User: The site on this DUF5615 domain-containing protein from Bacteroidota mixes charged side chains with small hydrophobic patches. How can an antibody Fv cover the nonpolar surface while finding partners for the charges it takes out of water?

Target: MNLLLDANISWRLIRLLTPHFEQIHHVEKCGLPIPASDIEIWNWAKANDAIIVTNDDDFYHFLAQKGFPPKIVLLRIGNQSTSHIQELIIRNRQQILALSESEQHGILEIV

Starting Fv: VH: QVQLQESGPGLVKPSQTLSLTCSFSGFSLSKIGVKVGWIRQPSGKGLEWLAYIDSNDEKDYNPSLKSRLTISKDTSKNQVSLKITSVTAADTAVYFCARLRDKFPHYWGQGTLVTVSS VL: DIQMTQSTSSLSASVGDRVTITCRASQRIDDRLAWYQQKPGKAVKLLIYYTNILKSGVPSRFSGSGSGTDYTLTISSLQQEDFATYFCQQAYYGPLTFGQGTKLEIK

Here is the predicted structure of the unmutated complex.
């Protein structure tokens, strides 16, 4: 399972999540322009079977218009430490895996 | 749409080299995190992992067989190949190729039977 | 190497039965366990991975559970097409290793 971390999530999470996931990428570290547009991020995630991890609503319009894939993990949290975000993602690994296999759902919201 | 198909010689004589090719469609080995590998099953026996190769040309071999195995890829042709040297009757099996994710074979080919016989 | 043991080599059951198949690892495998279905002349199918994640397109009558060293596959109401051989596999450490298989036969 491949994750793509959006710009608003620290790239430092790559190292911290790597033991728990097959591939961890960040939009600033994967060959996309800096800053990357939302469509560039969407297309990269689709081409690489990656799940977009984000803490804002930017990809709702894309999901509504284009459907999935890619799948979206939306962190419904305020400003949080890198270690708290790490714990949230790891704790929800089974739910994120279930999202990746779902034919009915394109988004998982984590509160 | 993920499909994999094995091709092999059917019959190989002892001491020769067994060569297998996996042709696949519906994915590319250039895609991040993709692995393609080989599993075999001797008649009436369990499954045995042989090797895999990934998009970065990183290879992993079953240690018990490593000295006889060579895995390679041709990304432009969507092919992965396996060679097994110095075959014996113990190498008689159905050979499967598979696409792996998180070290789980997610998609398997139909298998090809290889018999090692004089 | 991590040994995967399926203590039952064959099991007889009828359509509609609830069936469980067990798998034991020689050490803890951190839930990194999958179940496969094999029928003669057909490609092997992944049913479940990471202990309890159902592969897309697999019927919901299949489920997985377990932790540590002990894992189970459950078929809640056996169908005619479910008569097959079932293998577990670990992906935690060392070479990928499979259980010996459990053949599910019609009674």
């Amino acid at each position: 399972m491949n994750l793509l971390l959006d710009a608003n999530i620290s790239w430092r999470l790559i190292r911290l999540l790597t033991p728990h996931f097959e591939q961890i990428h960040h939009v600033e570290k994967c060959g996309l322009p800096i800053p990357a547009s939302d469509i560039e991020i969407w297309n990269w995630a689709k081409a690489n079977d990656a799940i977009i991890v984000t803490n804002d609503d930017d990809f709702y319009h894309f999901l509504a218009q284009k459907g999935f894939p890619p799948k979206i993990v939306l962190l419904r949290i305020g400003n949080q430490s890198t270690s708290h975000i790490q714990e949230l993602i790891i704790r929800n690994r089974q739910q994120i895996l279930a999202l990746s296999e779902s034919e009915q759902h394109g988004i998982l919201e984590i509160v | 749409q993920v499909q994999l198909q094995e091709s092999g010689p059917g019959l190989v004589k002892p001491s020769q080299t067994l060569s297998l090719t996996c042709s696949f469609s519906g994915f590319s080995l250039s895609k991040i995190g993709v692995k393609v590998g080989w599993i075999r099953q001797p008649s009436g026996k369990g499954l045995e992992w042989l090797a895999y190769i990934d998009s970065n040309d990183e290879k992993d071999y079953n240690p018990s067989l490593k000295s006889r195995l060579t895995i390679s890829k041709d990304t432009s042709k969507n092919q992965v190949s396996l060679k097994i040297t110095s075959v014996t009757a113990a190498d008689t099996a159905v050979y499967f190729c598979a696409r792996l994710r998180d070290k789980f074979p997610h998609y398997w080919g139909q298998g090809t039977l290889v018999t090692v016989s004089s | 190497d991590i040994q995967m043991t399926q203590s039952t080599s064959s099991l007889s059951a009828s359509v509609g039965d609830r069936v469980t198949i067990t798998c034991r690892a020689s050490q803890r495998i951190d839930d990194r366990l999958a179940w496969y279905q094999q029928k003669p002349g057909k490609a092997v199918k992944l049913l479940i991975y990471y202990t309890n994640i159902l592969k897309s397109g697999v019927p919901s009558r299949f489920s997985g559970s377990g932790s540590g060293t002990d894992y189970t596959l459950t078929i809640s109401s056996l169908q005619q097409e479910d008569f097959a051989t079932y293998f577990c596999q670990q992906a935690y450490y060392g070479p990928l290793t499979f259980g010996q298989g459990t053949k599910l036969e019609i009674k």

Expert: In the starting model, heavy-chain K31 and K35 form salt bridges with target D49 and E22, respectively, and heavy-chain I32 rests against target Q23, H25 and W44. Light-chain CDR-L2 lies along the target helix bearing R93, Q94, L97, A98 and E101. Numbering is sequential along each chain. The structures and binding outcomes here are all computed predictions, with no measured affinities behind them.

User: Claim: heavy-chain G33F with R101Y makes a better binder than the starting design. Agree or disagree?

Expert: Disagree; it is predicted to bind far worse. Heavy-chain G33 only grazes target E22 and Q23, and heavy-chain R101 grazes target M1 and E22. With both aromatic, no reliable pose emerges. A ring may not fit where glycine sits, but either mutation could be responsible. The start remains the baseline, the best design so far.

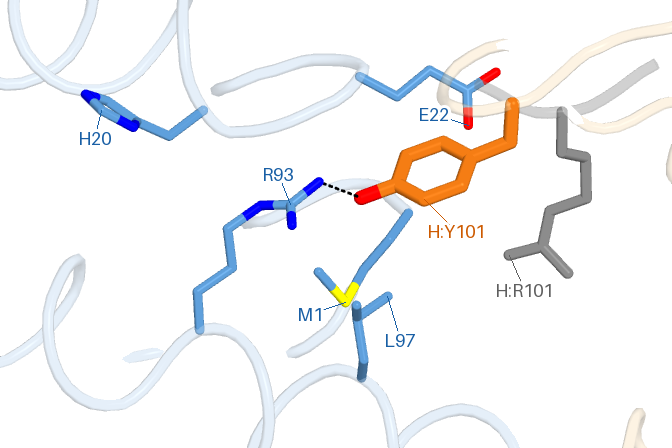
Heavy-chain R101Y near target M1, H20, E22, R93 and L97, with the old side chain gray, the new one orange and target residues blue. Here and below, any dashes link polar atoms that lie close in one sampled model; some don't hold up in repeat predictions, and the text doesn't count them.

User: Do light-chain D30N and Y50S hurt binding?

Expert: Yes, they hurt predicted binding badly. In the baseline, light-chain Y50 lies against target R93 and L97, while light-chain D30 brushes target R93. The variant cannot be placed with confidence, plausibly because it gives up both an aromatic surface and a negative charge near that arginine.

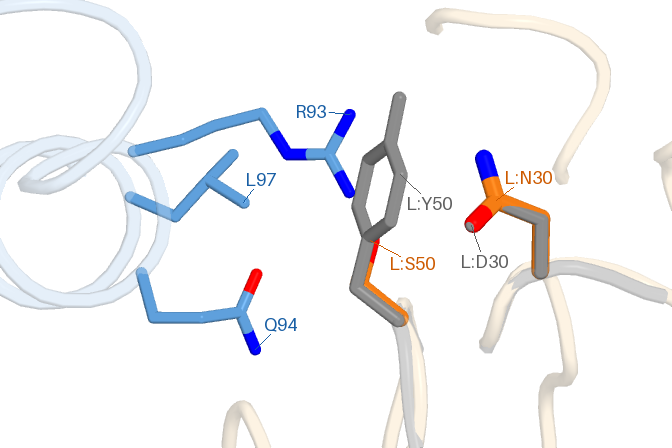
Light-chain Y50S and D30N, overlaid on the earlier pose beside target R93, Q94 and L97.

User: Is the variant with heavy-chain I32L and light-chain I53W and L54K better, worse or the same as the baseline?

Expert: Far worse, by prediction. Heavy-chain I32 has its patch around target W44, light-chain I53 fits against target Q94, L97 and A98, and light-chain L54 hardly reaches target E101. Tryptophan may be too bulky against the helix, though no dependable pose is available to show it.

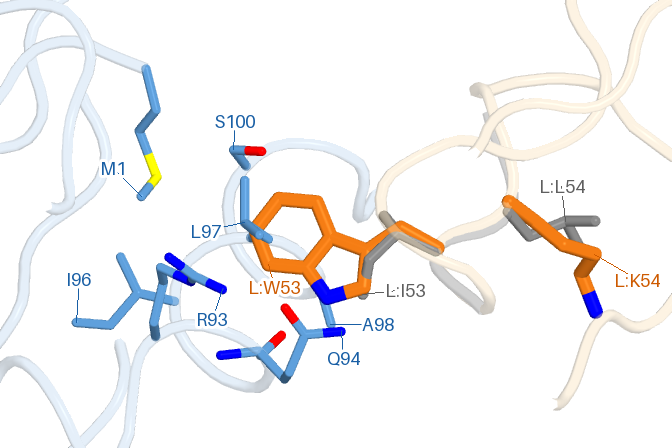
Light-chain I53W and L54K, overlaid on the earlier pose near target Q94, L97 and A98.

User: How do light-chain N52L and I53N alter recognition of the target?

Expert: Predicted recognition worsens sharply. Light-chain N52 hydrogen-bonds to target Q94, while light-chain I53 covers target L97 and A98. The mutations reverse this polar and nonpolar arrangement, which probably mismatches the helix, and the complex becomes uncertain.

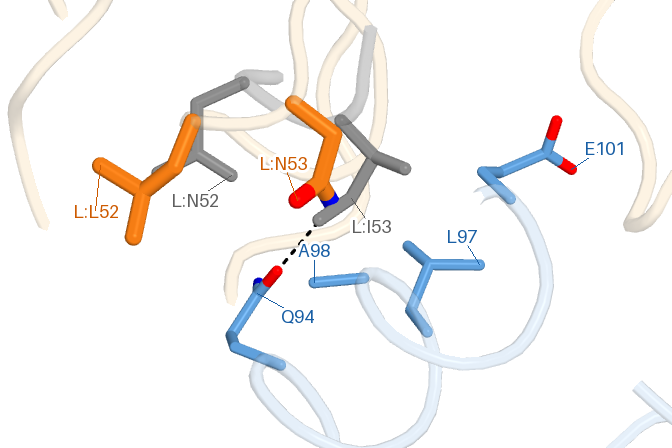
Light-chain I53N and N52L with target Q94, L97, A98 and E101.

User: Judge light-chain L54I with S56Y: does binding drop?

Expert: Yes, computed binding drops steeply. Light-chain L54 makes little contact, but light-chain S56 has a backbone hydrogen bond with target E101 and also bonds to target E103. Tyrosine might crowd this polar spot; the variant has no convincing pose to confirm that.

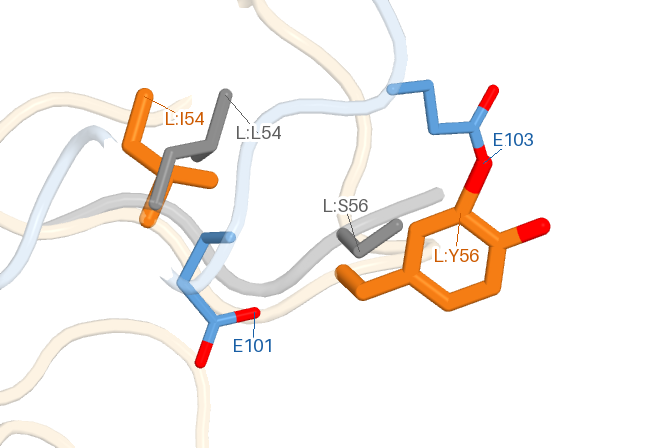
Light-chain S56Y and L54I beside target E101 and E103.

User: Do light-chain Y49W and A91S sacrifice binding strength?

Expert: No, predicted strength improves, and this becomes the baseline. Light-chain Y49, a framework residue, touches and hydrogen-bonds to target E101. Tryptophan does the same and also reaches target L97. Light-chain 91 has no steady contact either way, so the larger ring is a plausible but unisolated cause. Elsewhere, light-chain D30 gains a salt bridge with target R93 and heavy-chain I32 engages target N48, while heavy-chain D102 loses its backbone hydrogen bond with target E22.

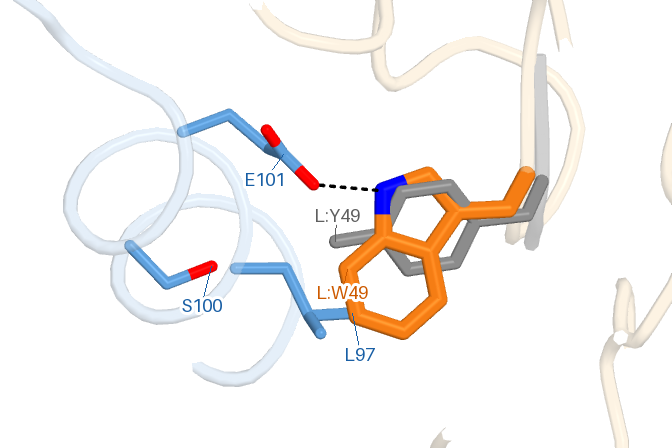
Light-chain Y49W with target L97, S100 and E101.

User: Claim: heavy-chain I32S with light-chain W49Y beats this baseline. Agree or disagree?

Expert: Disagree; it is expected to bind far worse. Heavy-chain I32 nestles against target H25, W44 and N48, whereas serine only hydrogen-bonds to target Q23. The light-chain reversion gives up target L97, and heavy-chain K31 and R99 lose their salt bridges with target D49. Reduced packing on both chains probably contributes.

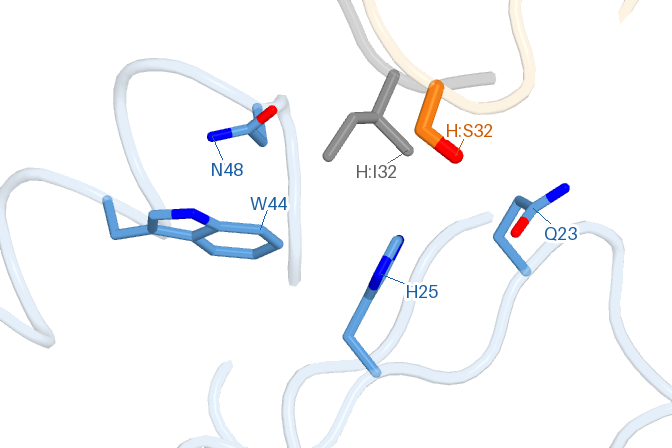
Heavy-chain I32S with target Q23, H25, W44 and N48.

User: Does heavy-chain I32S hurt binding when paired with heavy-chain G33N?

Expert: Yes, the pair hurts modelled binding. Serine scarcely reaches target H25 and N48, and heavy-chain K31 again loses target D49. The asparagine adds packing against target N2 and Q23, where glycine offers almost none, but apparently too little to replace the isoleucine.

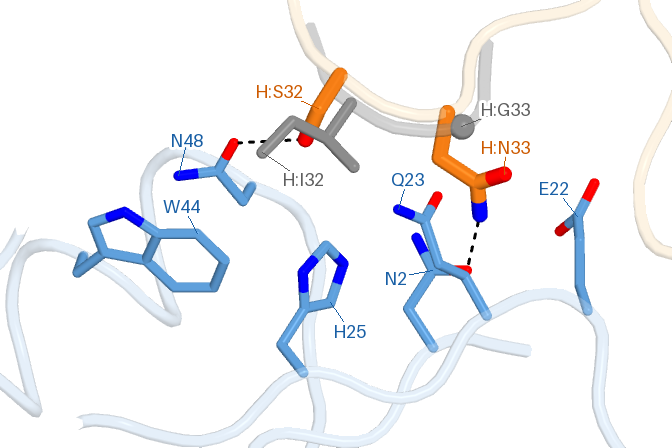
Heavy-chain I32S and G33N with target N2, Q23, H25, W44 and N48.

User: Is the variant with heavy-chain I32H and D102R and light-chain R32Y better, worse or the same?

Expert: Much worse in the prediction, with no trustworthy pose. Heavy-chain D102 sits near target E22 and light-chain R32 near target R93, so removing these like-charge pairings looks attractive. However, the aspartate also bonds to the backbone of target M1, and histidine may suit the isoleucine's patch poorly. The effects cannot be separated.

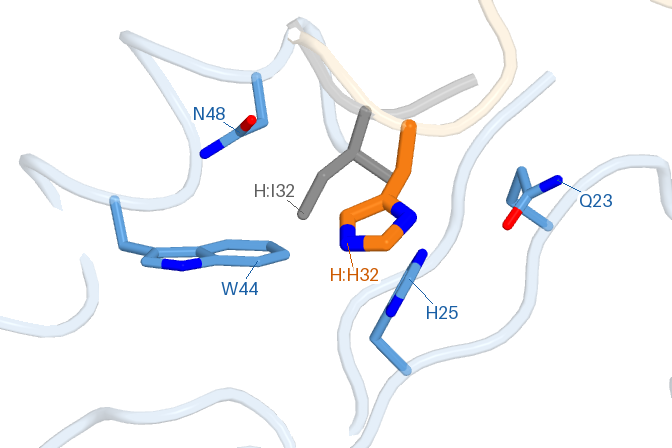
Heavy-chain I32H, overlaid on the earlier pose beside target Q23, H25, W44 and N48.

User: How do heavy-chain K35H and light-chain Y50N alter recognition?

Expert: Modelled recognition worsens greatly. Histidine touches target E22 but lacks the lysine's salt bridge. Asparagine keeps the backbone hydrogen bond with target Q94 but loses the ring's contact with target L97. Heavy-chain I32 also releases target N48, and heavy-chain R99 releases target D49. New polar contacts from CDR-H3 evidently do not compensate.

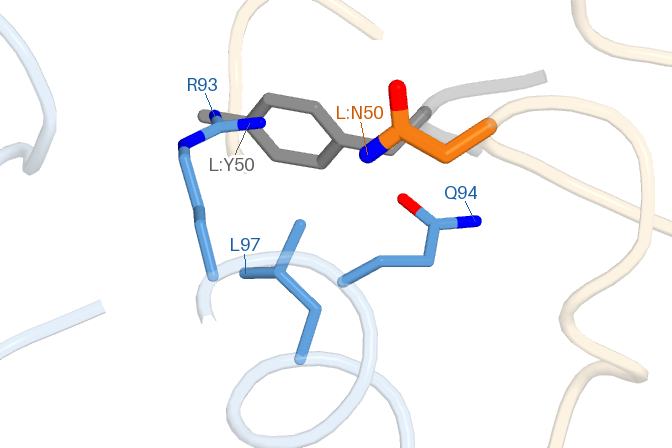
Light-chain Y50N with target R93, Q94 and L97.

User: Judge heavy-chain R101K with K103D: does binding drop?

Expert: Yes, predicted binding drops a long way. Both original CDR-H3 residues only skim the target. The variant adopts a different pose, with heavy-chain K101 forming salt bridges to target D38, D56 and D58, and heavy-chain D103 making no steady contact. A new acid near target E22 may disfavor the original pose.

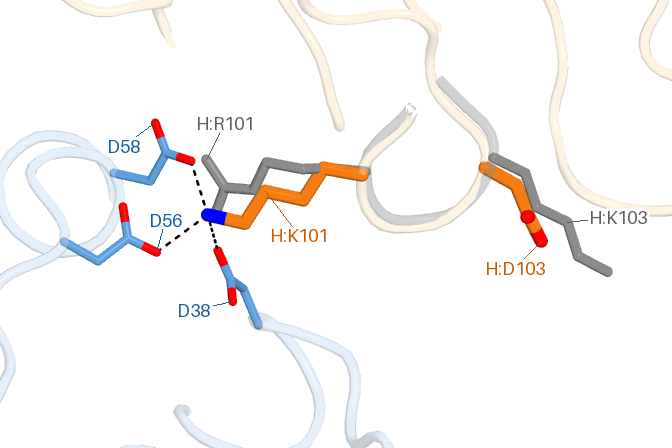
Heavy-chain R101K and K103D with target D38, D56 and D58, the old binder overlaid on the new pose.

User: Do heavy-chain K103N and light-chain K55S sacrifice binding strength?

Expert: Yes, much of the predicted strength is sacrificed. Light-chain K55 forms a salt bridge with target E101, and heavy-chain K103 lies marginally against target E22. Removing positive charge beside these acids probably weakens attraction, though the variant's pose is too uncertain to interpret.

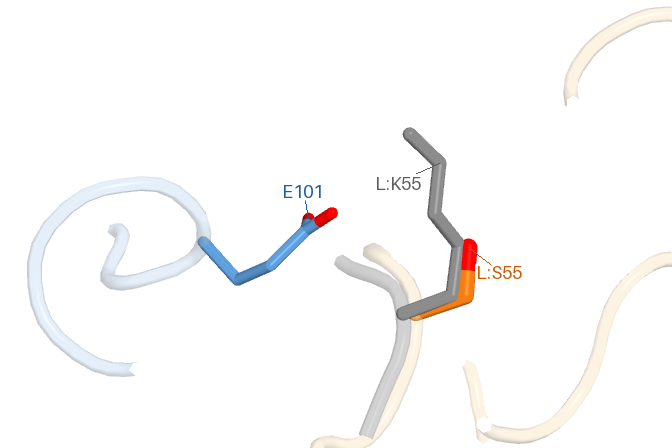
Light-chain K55S, overlaid on the earlier pose beside target E101.

User: Claim: heavy-chain D102V with light-chain Y93G binds better than the baseline. Agree or disagree?

Expert: Agree, it is predicted to bind better, and both mutations carry forward. Valine gives up the aspartate's contacts with target M1, but removes a negative charge beside target E22 and makes a backbone hydrogen bond with it. Heavy-chain R101 gains a hydrogen bond to target S100, as does light-chain Y50 to target R93, while heavy-chain I32 loses target N48. Relieved repulsion is a likely explanation, although light-chain 93, without steady contact before or after, could act indirectly.

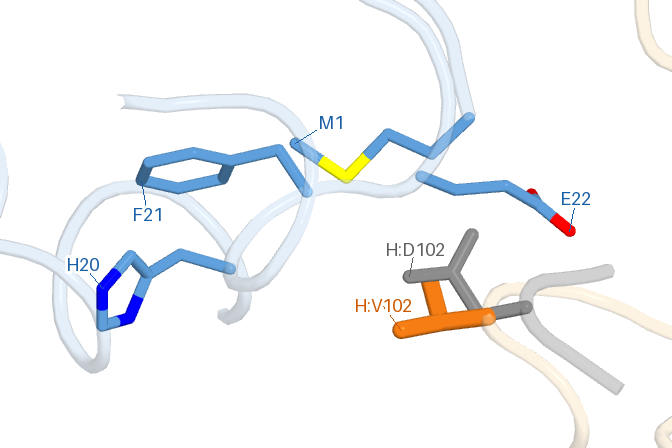
Heavy-chain D102V with target M1, H20, F21 and E22.

User: Do heavy-chain R101K and light-chain Y50F and S56N hurt binding?

Expert: No, they help predicted binding and all enter the baseline. Light-chain F50 loses the hydroxyl's bond to target R93 yet still covers target R93 and L97, suggesting that the ring is what matters. Light-chain N56 trades a hydrogen bond with target E103 for fuller bonding to target E101. Heavy-chain K101 loses arginine's links to target S100 and E101. Elsewhere, heavy-chain I32 regains target N48 and light-chain R32 bonds to the backbone of target H20. No single mutation can take the credit.

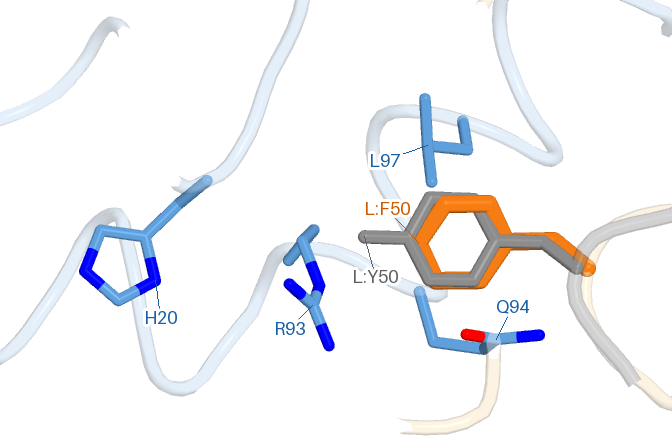
Light-chain Y50F with target H20, R93, Q94 and L97.

User: Is the variant with light-chain R32S, I53L and N56S better, worse or the same?

Expert: Far worse, as computed, and without a credible pose. In the baseline, light-chain R32 bonds to the backbone of target P19 and H20, light-chain I53 fits against target L97, A98 and E101, and light-chain N56 bonds to target E101. The serines have less reach, and leucine branches differently; any of these could matter.

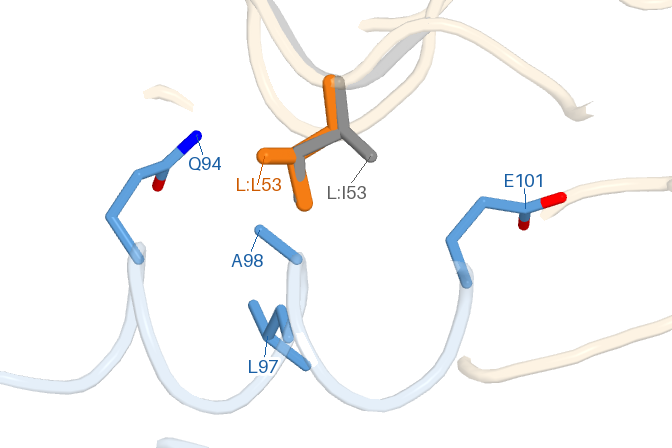
Light-chain I53L, overlaid on the earlier pose beside target Q94, L97, A98 and E101.

User: How do heavy-chain K35V and H106R with light-chain D30K alter recognition?

Expert: Recognition is predicted to worsen severely, and no pose is well supported. Heavy-chain K35 pairs with target E22 and light-chain D30 with target R93. Valine cannot form a salt bridge, and lysine would likely repel the arginine. Heavy-chain H106 only grazes target E101, so its role is unclear.

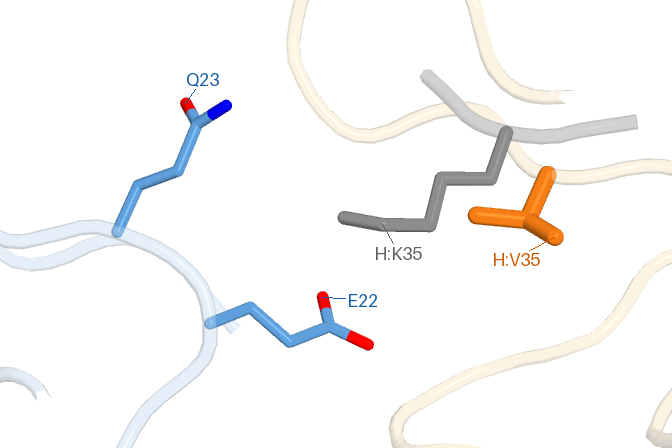
Heavy-chain K35V with target E22 and Q23.

User: Judge heavy-chain K101R with light-chain D30T: does binding drop?

Expert: Yes, expected binding drops heavily, leaving the pose unresolved. Heavy-chain K101 hardly contacts target E22, whereas light-chain D30 holds target R93 through a salt bridge and a backbone hydrogen bond. Losing that charge is the likelier cause, though this step does not isolate it.

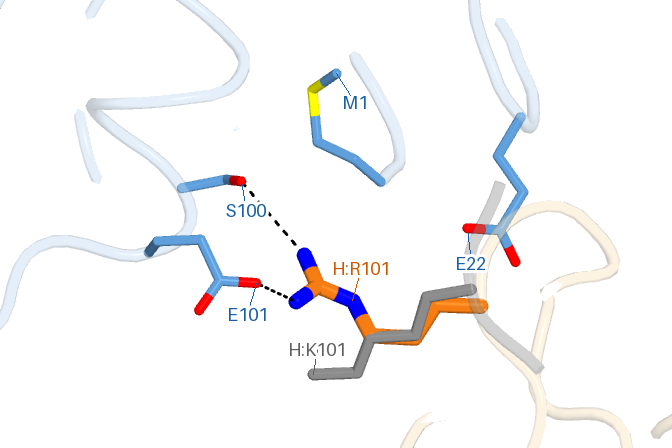
Heavy-chain K101R with target M1, E22, S100 and E101.

User: Do heavy-chain K101R and V102D sacrifice binding strength?

Expert: Yes, predicted strength is sacrificed, so the baseline stands. Heavy-chain 101 merely brushes target E22 as either residue. Aspartate recovers its contacts with target M1 but again puts negative charge beside target E22, supporting the inference that the repulsion outweighs those contacts.

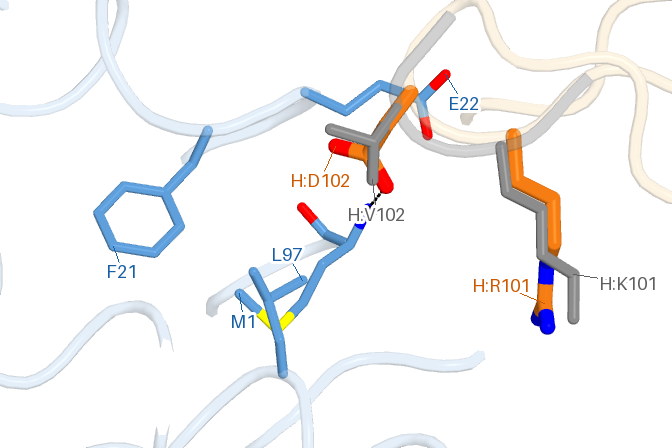
Heavy-chain V102D and K101R with target M1, F21, E22 and L97.

User: Which design is best overall, and what does this target want from a binder?

Expert: The best carries heavy-chain R101K and D102V with light-chain Y49W, Y50F, S56N, A91S and Y93G. It is predicted to bind far better than the start, with a confidently modelled interface.

Final Fv: VH: QVQLQESGPGLVKPSQTLSLTCSFSGFSLSKIGVKVGWIRQPSGKGLEWLAYIDSNDEKDYNPSLKSRLTISKDTSKNQVSLKITSVTAADTAVYFCARLKVKFPHYWGQGTLVTVSS VL: DIQMTQSTSSLSASVGDRVTITCRASQRIDDRLAWYQQKPGKAVKLLIWFTNILKNGVPSRFSGSGSGTDYTLTISSLQQEDFATYFCQQSYGGPLTFGQGTKLEIK

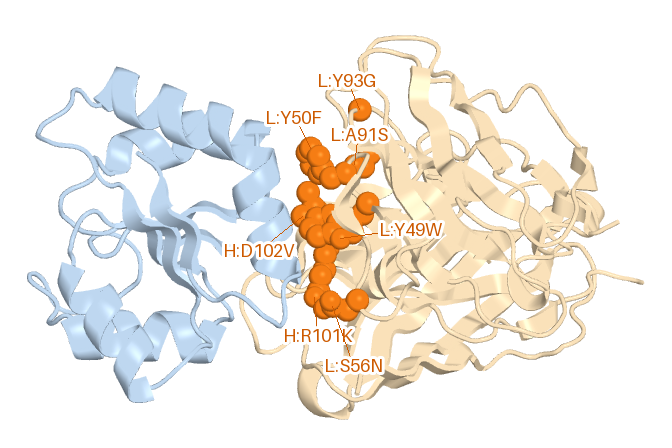
The whole final complex, with the target pale blue, the binder pale orange and side chains that differ from the start as orange spheres.

Because the mutations come in groups, preferences at single positions are inferences. Over target L97, the predictions favor tryptophan at light-chain 49, an aromatic ring at light-chain 50 and isoleucine at light-chain 53. Around that patch they favor polar partners: light-chain D30 for target R93, light-chain N52 for target Q94, light-chain K55 and N56 for target E101, and light-chain R32 for the backbone of target P19 and H20.

They also favor heavy-chain I32 near target N2 and N48, lysines at heavy-chain 31 and 35 for target D49 and E22, and uncharged valine at heavy-chain 102. They disfavor acids beside target E22, broken salt bridges, small polar replacements for the packing residues, and, less certainly, bulky rings at heavy-chain 33 or light-chain 53 and 56.